# Designing an antibody Fv against a RelE/ParE family toxin

The target is a type II toxin-antitoxin system RelE/ParE family toxin from Pseudomonadota.

Target sequence: MNEIVWHNRARKQMKKIPNQYREAIFNDIDRLATFPQCVSLDLKELKNHRYDYRLRVGRYRIMFDFDDGIKIIEIQEVKKRDERTY

Starting Fv, numbered sequentially along each chain: VH: EVQLVESGGGLVQPGGSLRLSCAASGFDFDDYPMNWVRQAPGKGLEWVSYILTSNTFKYYADSVKGRFTISRDNAKNSLYLQMNSLRAEDTAVYYCARLTSLVPGDDDPDDFHYWGQGTLVTVSS VL: DIVMTQSPLSLPVTPGEPASISCRSSQSLVTSEGFTMLDWYLQKPGQSPQLLIYLGSNRLSGVPDRFSGSGSGTDFTLKISRVEAEDVGVYYCMQSLGYLTFGQGTRLEIK

Structure prediction before any mutation:
């Protein structure tokens, strides 16, 4: 079981998110306790990036790092997806 | 539009090997974890395997552990299932699936589930 | 693994009448945030599965409102308020709390 810790920046970013989306984000972040065995989460491994992983929750992207040695997941940023036409 | 197209199914004898492929198009394949799900003739759905967005993290149902290997080639937008030591009970239609997490009220196609048409594997003496 | 058990396995229904399908899990599918990690699929004859209901009770866009999902903890129900001919097929519940597992399926047929 991984411990979830929050960078101060990410904690502040979460407070700006409307409540309905925040609940879904918390739900999926809490399920990272079983990372990397959480097979229903929308996860991406990041290469050549300052963060190790991205979790997608609806329109939001959660950047996190995983330290397997001490079983800690650190939530680094919570950002809305780019709103440009895709 | 999103398409997943499986291939490589066929008739194989018990103990044999077979490699399934799934060609993905219409989305950024390397952004998504992928699944194999199978369905024996006249039976229900059984999850088989999952792979994250690289070849690093792979998970298997107990029924296939040690015999099946999931892999992906993101440059070719392709998902694979190497099946070794096949048994009669592995006879099934094998589906490639993108089973992305949804949120309440989700209307974003990037979050929708997609399944291929399936490819039939028959293991028979 | 989380075991999913469906009943009935066969469900003949007269058109226009309601249908109810049960699904039971071997452990609670409700997260600490109150989300139910259960989906319902329909597999129409000759087709791949299609998602109907996610997170216990949320209809996917385009699914008719005659379909509804409900349930708590370990017991879940899919209801069709008035069955139509296009509803024929096999219905599966699936849990996404752990490794994905499906119920055995319920074949809905028009009699």
């Amino acid at each position: 079981m991984n411990e979830i810790v929050w960078h101060n920046r990410a904690r502040k970013q979460m407070k700006k998110i409307p409540n309905q989306y925040r609940e879904a984000i918390f739900n999926d972040i809490d399920r990272l306790a079983t990372f990397p065995q959480c097979v229903s989460l929308d996860l991406k491994e990041l290469k050549n990036h300052r963060y190790d992983y991205r979790l997608r929750v609806g329109r939001y992207r959660i950047m996190f790092d995983f330290d397997d040695g001490i079983k800690i997941i650190e939530i680094q940023e919570v950002k809305k997806r780019d709103e440009r036409t895709y | 539009e999103v398409q997943l197209v499986e291939s490589g199914g066929g008739l194989v004898q018990p103990g044999g090997s077979l490699r399934l492929s799934c060609a993905a198009s219409g989305f950024d394949f390397d952004d998504y974890p992928m699944n194999w799900v199978r369905q024996a003739p006249g039976k229900g759905l059984e999850w088989v395997s999952y792979i994250l967005t690289s070849n690093t993290f792979k998970y298997y149902a107990d029924s296939v552990k040690g015999r099946f290997t999931i892999s992906r080639d993101n440059a070719k937008n392709s998902l694979y299932l190497q099946m070794n030591s096949l048994r009669a009970e592995d006879t099934a239609v094998y589906y490639c699936a993108r089973l992305t997490s949804l949120v309440p009220g989700d209307d974003d196609p990037d979050d929708f589930h997609y399944w291929g048409q399936g490819t039939l594997v028959t293991v028979s003496s | 693994d989380i075991v999913m058990t469906q009943s009935p396995l066969s469900l003949p229904v007269t058109p226009g009448e309601p249908a109810s399908i049960s699904c039971r899990s071997s452990q609670s599918l409700v997260t600490s945030e109150g989300f139910t990690m259960l989906d319902w699929y329909l597999q129409k004859p000759g087709q791949s599965p299609q998602l109907l209901i996610y997170l216990g009770s949320n209809r996917l866009s385009g699914v008719p409102d005659r379909f509804s999902g409900s349930g708590s903890g370990t017991d879940f129900t899919l209801k069709i308020s008035r069955v139509e001919a296009e509803d024929v097929g096999v219905y599966y519940c699936m849990q996404s709390l752990g490794y994905l597992t499906f119920g055995q399926g319920t074949r809905l047929e028009i009699k």

All structures and binding effects here are computed estimates that have not been tested in the laboratory.

## The heavy-chain loops and their light-chain neighbors

The first variant is VH Leu52Met + Thr100Ser. VH Leu52 rests against the target's Leu43 and Glu45, and VH Thr100 against its Asp42. Is the pair harmful or helpful? Helpful, the prediction says, and it becomes the working design. The methionine also reaches target Phe35 and Pro36, while the serine only grazes Asp42. A longer, flexible side chain may suit this nonpolar patch, though either mutation could be responsible.

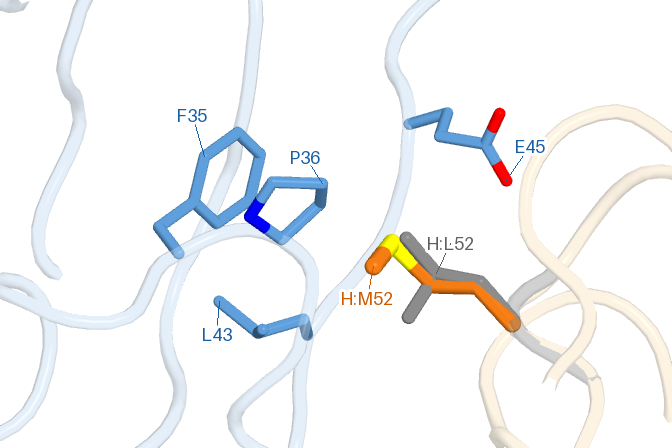
VH Leu52Met beside target Phe35, Pro36, Leu43 and Glu45, with the old side chain gray, the new one orange and target residues blue. The close-ups each come from a single predicted structure, whose polar contacts are dashed; only those that persist from model to model count as bonds in the text.

In VH Ser54Asn + Phe57Tyr + Ser101Tyr + Val103Tyr, the original serines hydrogen-bond to target Glu45 and the Ser40 backbone, respectively. VH Phe57 touches target Pro36, Glu45 and Tyr53, and VH Val103 touches Ala24, Val57 and Gly58. Is this a neutral change for binding? No, it is predicted to be very detrimental. VH Tyr57 and Tyr103 gain hydrogen bonds, but VH Tyr101 loses the serine's, and the hold on target Glu45 loosens. Two new rings may crowd CDR-H3.

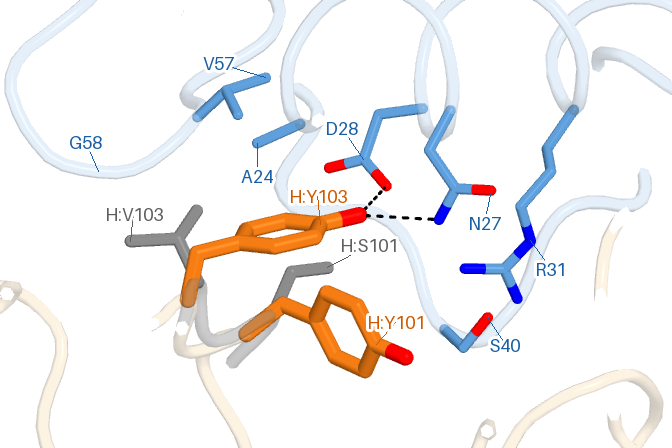
VH Val103Tyr and Ser101Tyr among target Ala24, Asn27, Asp28, Arg31, Ser40 and Val57.

Next comes VH Tyr50Arg + Tyr59Lys with VL Phe35Met + Leu97Glu. The tyrosines cover target Val39, Pro36 and Gln37; VL Phe35 lies on target Glu23, Ala24 and Asn27; VL Leu97 brushes target Arg31. How well does this variant bind? Probably far less well. None of the three new charged residues finds a steady partner, and the methionine misses target Asn27. Lost aromatic packing is a plausible cause.

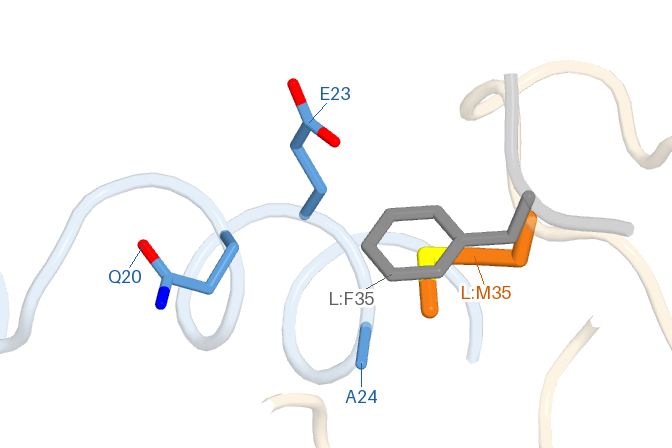
VL Phe35Met near target Gln20, Glu23 and Ala24, with the old binder overlaid on the new pose.

VH Tyr50Arg + Asp110Gly replaces a ring on target Val39 and an acid paired with target Arg81. What is the consequence for binding? Reduced binding is predicted. The arginine now forms a salt bridge with target Asp42 and hydrogen bonds to the nearby backbone, but the glycine makes no lasting contact. The new bonds apparently do not repay what is lost.

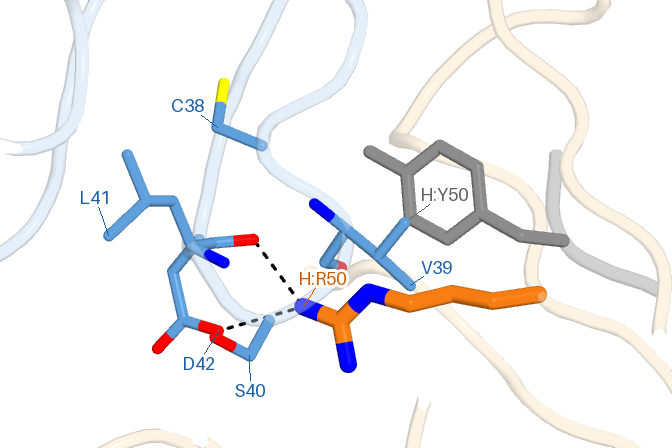
VH Tyr50Arg beside target Val39, Ser40, Leu41 and Asp42.

VH Met52Lys + Leu99Arg alters the methionine on target Phe35, Pro36, Leu43 and Glu45, and a leucine that skims target Ser40. How does predicted affinity change? It falls steeply, and the complex cannot be modeled reliably. No contacts can be read, but burying positive charge against a largely nonpolar patch would be costly.

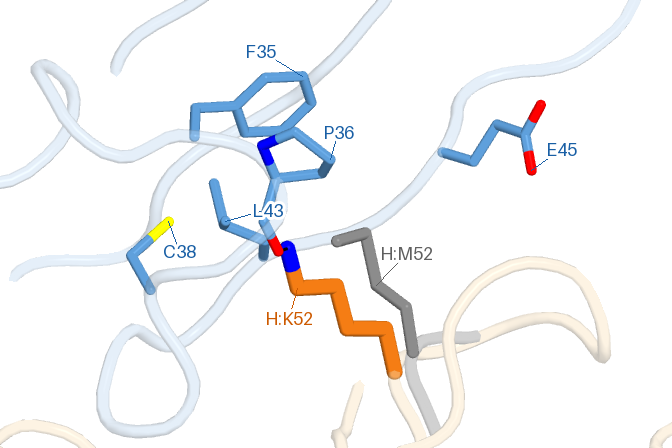
VH Met52Lys with target Phe35, Pro36, Leu43 and Glu45.

Consider VH Asp30Glu + Asp31Ser + Phe57Trp + Asp108Ile. VH Asp30 grazes target Lys44, VH Asp31 and Asp108 form salt bridges with target Lys44 and Arg81, and VH Phe57 meets target Pro36, Glu45 and Tyr53. Does the set harm or help? It appears very harmful in the model. The binder shifts, both salt bridges vanish, and the tryptophan touches target Pro36 and Phe66. Lost charge pairing and extra bulk may both contribute.

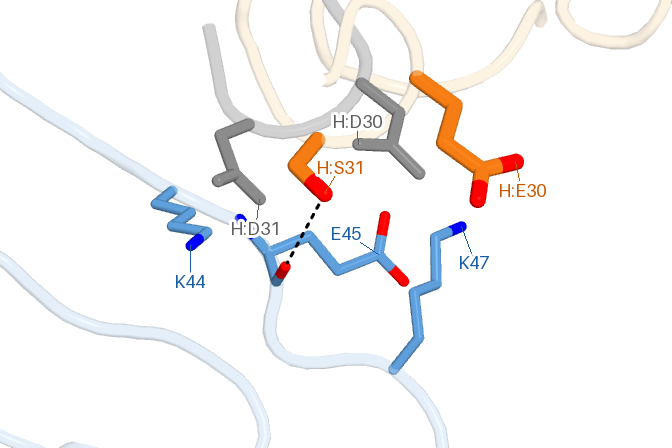
VH Asp31Ser and Asp30Glu near target Lys44, Glu45 and Lys47, with the old binder overlaid on the new pose.

## Both sides of the target's Arg31 and Ser40

VH Met52Leu + VL Glu33Tyr restores the starting leucine in place of the methionine spanning target Phe35, Pro36, Leu43 and Glu45. It also replaces a glutamate that touches target Phe26 and Asn27, close to the like-charged Asp30. Is this neutral for binding? Yes, as predicted it is about neutral, and the working design stays. The leucine gives up target Phe35 and Pro36, while the tyrosine packs against all three of the glutamate's neighbors. The effects may cancel, or both may be small.

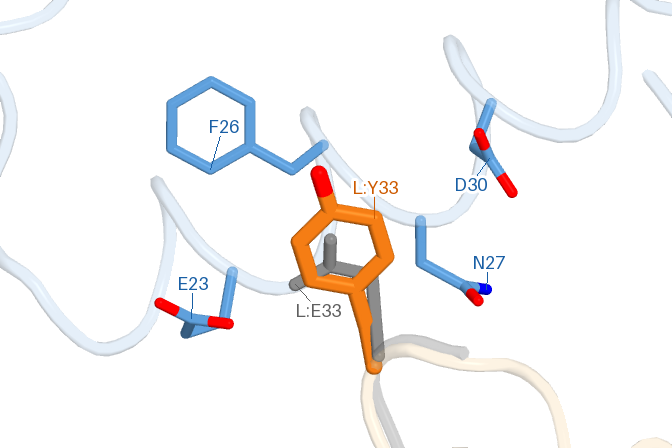
VL Glu33Tyr beside target Phe26, Asn27 and Asp30.

VL Ser96Val changes a residue whose backbone hydrogen-bonds to target Arg31 and Ser40. How well does the Fv bind afterward? Probably about as well as before, so the serine stays. Valine keeps both bonds, presumably because they need no particular side chain.

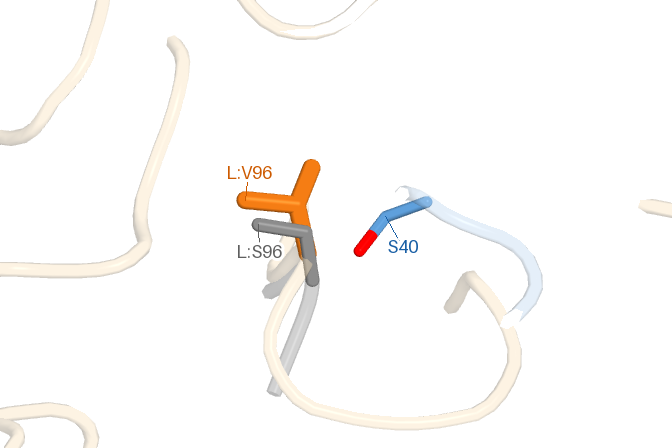
VL Ser96Val next to target Ser40.

VH Ser101Phe + VL Ser96Glu replaces two serines, both bonded to target Ser40 and the VL one also to Arg31. What follows for binding? A large predicted reduction, with no dependable docking arrangement. This region may lack room for a ring or a long charged side chain, though the two cannot be judged separately.

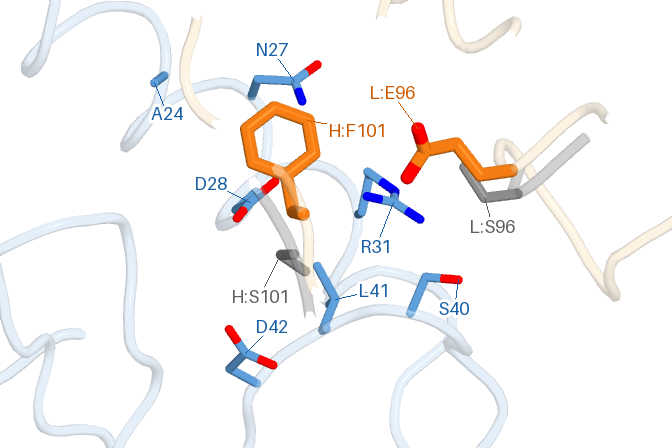
VH Ser101Phe and VL Ser96Glu with target Asn27, Asp28, Arg31, Ser40 and Asp42.

## CDR-H2, CDR-L1 and the surrounding loops

VH Phe57Tyr, now alone, adds a hydroxyl to the ring lying on target Pro36, Glu45 and Tyr53. What happens to predicted affinity? It rises, and this becomes the working design. The ring keeps its packing and adds a hydrogen bond to target Tyr53, the likely source of the gain. The earlier setback involving this mutation therefore probably came from its companions.

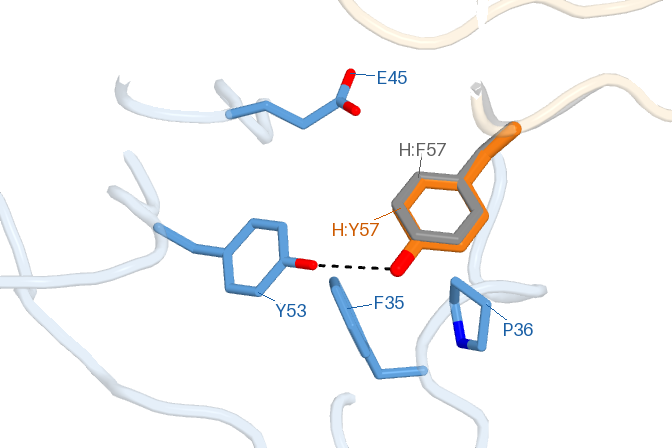
VH Phe57Tyr among target Phe35, Pro36, Glu45 and Tyr53.

In VH Pro33Asp + Thr56Phe, the proline sits on target Leu43 and the threonine just reaches target Glu45. Harmful or helpful? Very harmful, by prediction, with no trustworthy pose emerging. An acid is a poor partner for leucine, and losing proline could loosen the loop, but the added ring may also matter.

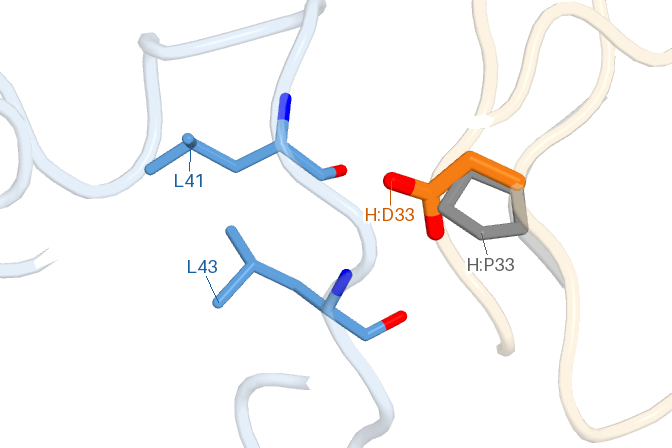
VH Pro33Asp near target Leu41 and Leu43, with the variant overlaid on the earlier design's pose.

VL Glu33Arg reverses the charge that lies on target Phe26 and Asn27, near Asp30. Is it a neutral change? Yes, predicted binding hardly moves, and the glutamate remains for now. The arginine keeps the packing and forms a salt bridge with target Asp30. Such a pair may earn little if water competes for both charges.

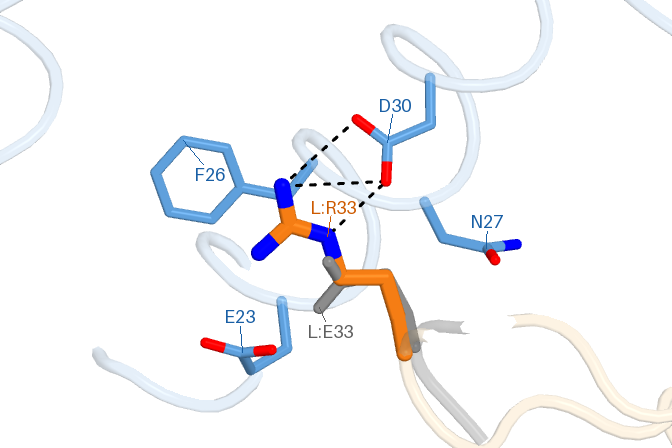
VL Glu33Arg beside target Phe26, Asn27 and Asp30.

VH Met52Gln + VL Phe35Asn puts amides at two packing sites, one over target Phe35, Pro36, Leu43 and Glu45, the other over Glu23, Ala24 and Asn27. How well does this version bind? Probably much less well, and the model cannot place it with confidence. One or both sites seem to need a nonpolar side chain.

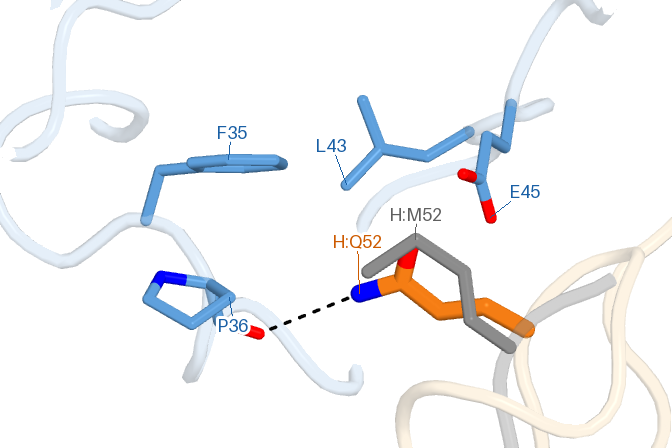
VH Met52Gln with target Phe35, Pro36, Leu43 and Glu45.

VH Ser54Leu + VL Met37Thr replaces a serine bonded to target Glu45 and a methionine resting on target Arg31. What does this mean for binding? It is predicted to be essentially unaltered, and neither mutation is kept. The leucine retains the backbone bond and packs against target Glu45 and Lys47, while the threonine draws back from Arg31. VH Thr56 gains a bond to Glu45, perhaps replacing the serine's.

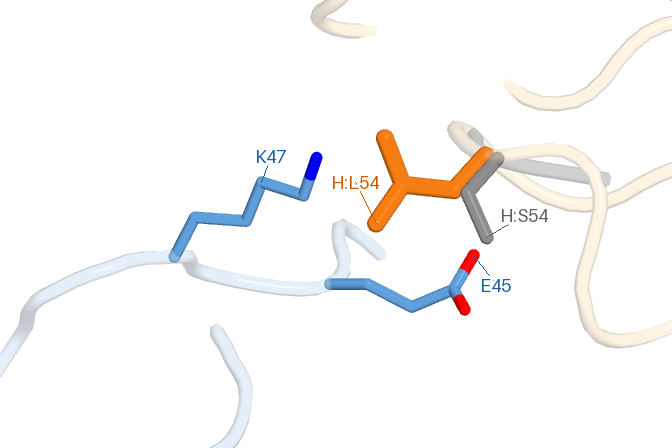
VH Ser54Leu beside target Glu45 and Lys47.

## The CDR3 loops and the wider interface

VL Ser96Thr revisits the residue whose backbone holds target Arg31 and Ser40. How does predicted affinity respond? It holds steady, and serine is retained. Both bonds survive, as with valine, suggesting that several small side chains fit here.

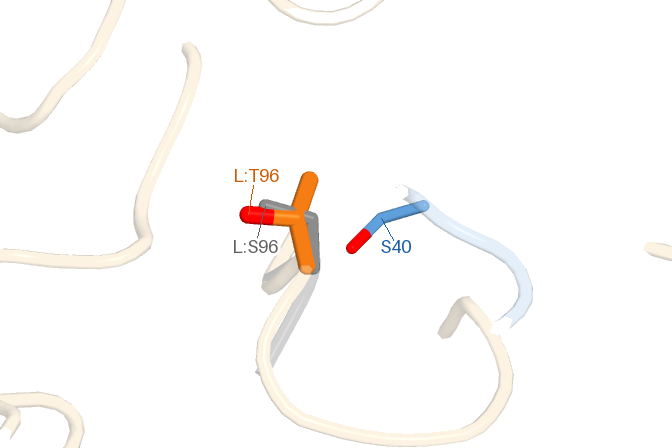
VL Ser96Thr next to target Ser40.

Now take VH Ser54Thr + Asp111Gly with VL Glu33Arg + Tyr99Phe. VH Ser54 bonds to target Glu45, and VH Asp111 pairs with target Arg56 but sits near Asp42. VL Glu33 lies near target Asp30, and VL Tyr99 covers target Gln37 and Val39. Is the combination harmful or helpful? Helpful, it seems from the model, and all four enter the working design.

The threonine keeps its bonds and adds packing, the arginine pairs with target Asp30, and the phenylalanine preserves the tyrosine's contacts. The glycine gives up a salt bridge but removes a like-charge encounter, and VH Asp106 now pairs with target Arg59. Relieved repulsion may contribute, yet no single mutation can be credited, and VL Glu33Arg alone was neutral.

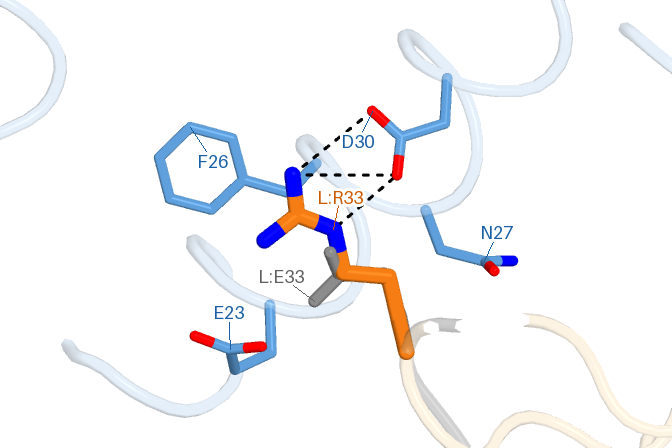
VL Glu33Arg with target Glu23, Phe26, Asn27 and Asp30.

VH Tyr57Asn + VL Phe35Leu removes two rings, one on target Pro36, Glu45 and Tyr53, the other on Glu23, Ala24 and Asn27. Is binding indifferent to this? No, the predicted effect is detrimental. The asparagine bonds to target Glu45 but loses Pro36 and Tyr53, and the leucine makes only glancing contacts. Smaller side chains probably cannot cover these surfaces as well.

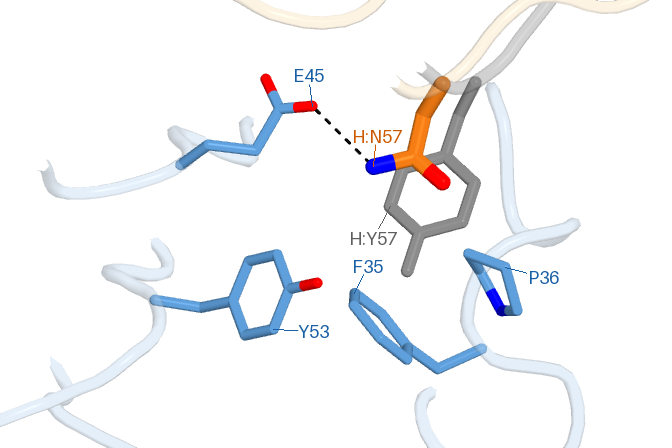
VH Tyr57Asn among target Phe35, Pro36, Glu45 and Tyr53.

VH Asp108Ser replaces an acid that touches target Gly58 and pairs with Arg81. How well does the variant bind? Probably about as well as before, so the aspartate stays. The serine hydrogen-bonds to target Arg81, which may be enough with VH Asp110 also serving that arginine.

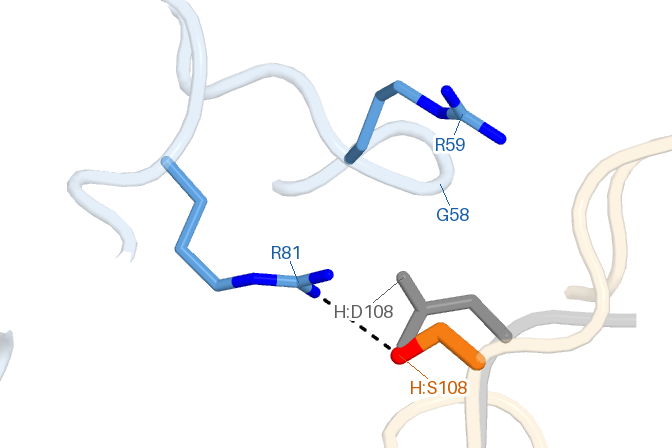
VH Asp108Ser near target Gly58, Arg59 and Arg81.

## What this target wants from a binder

The best design carries VH Leu52Met + Ser54Thr + Phe57Tyr + Thr100Ser + Asp111Gly and VL Glu33Arg + Tyr99Phe. Its interface is confidently modeled, and it is predicted to bind far better than the starting Fv.

Final sequence: VH: EVQLVESGGGLVQPGGSLRLSCAASGFDFDDYPMNWVRQAPGKGLEWVSYIMTTNTYKYYADSVKGRFTISRDNAKNSLYLQMNSLRAEDTAVYYCARLSSLVPGDDDPDGFHYWGQGTLVTVSS VL: DIVMTQSPLSLPVTPGEPASISCRSSQSLVTSRGFTMLDWYLQKPGQSPQLLIYLGSNRLSGVPDRFSGSGSGTDFTLKISRVEAEDVGVYYCMQSLGFLTFGQGTRLEIK

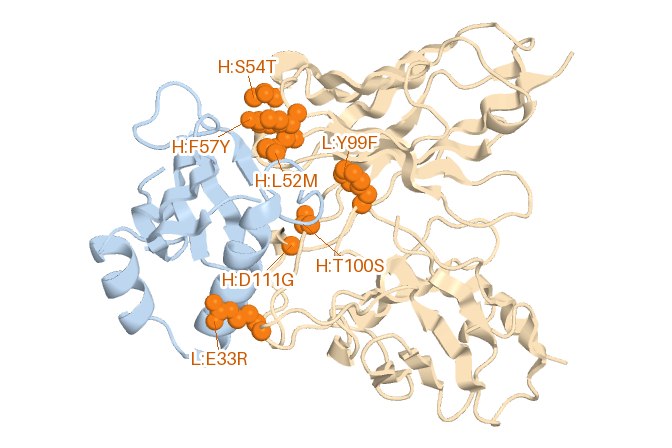
The whole final complex, with the target pale blue, the binder pale orange and side chains that differ from the start as orange spheres.

The predictions favor nonpolar and aromatic cover for the target's stretch from Phe35 to Leu43: proline at VH 33, methionine or leucine at VH 52, tyrosines at VH 50 and 59, and a ring at VL 99. Tyrosine at VH 57, bonded to target Tyr53, is the only gain traced to a single mutation. They also favor phenylalanine at VL 35 against the helix bearing target Ala24 and Asn27.

Polar contacts complete the modeled interface. Threonines at VH 53 and 54 hold target Glu45, while aspartates at VH 31, 106 and 110 meet target Lys44, Arg59, Arg61 and Arg81. VH 108 accepts serine, VL 96 accepts small residues, and VL 33 tolerates either charge.

The predictions disfavor charges or amides at the nonpolar packing sites, smaller replacements for the contact rings, and bulky rings at VH 101 and 103, although these warnings come from combined mutations. A new salt bridge alone does not ensure better predicted binding.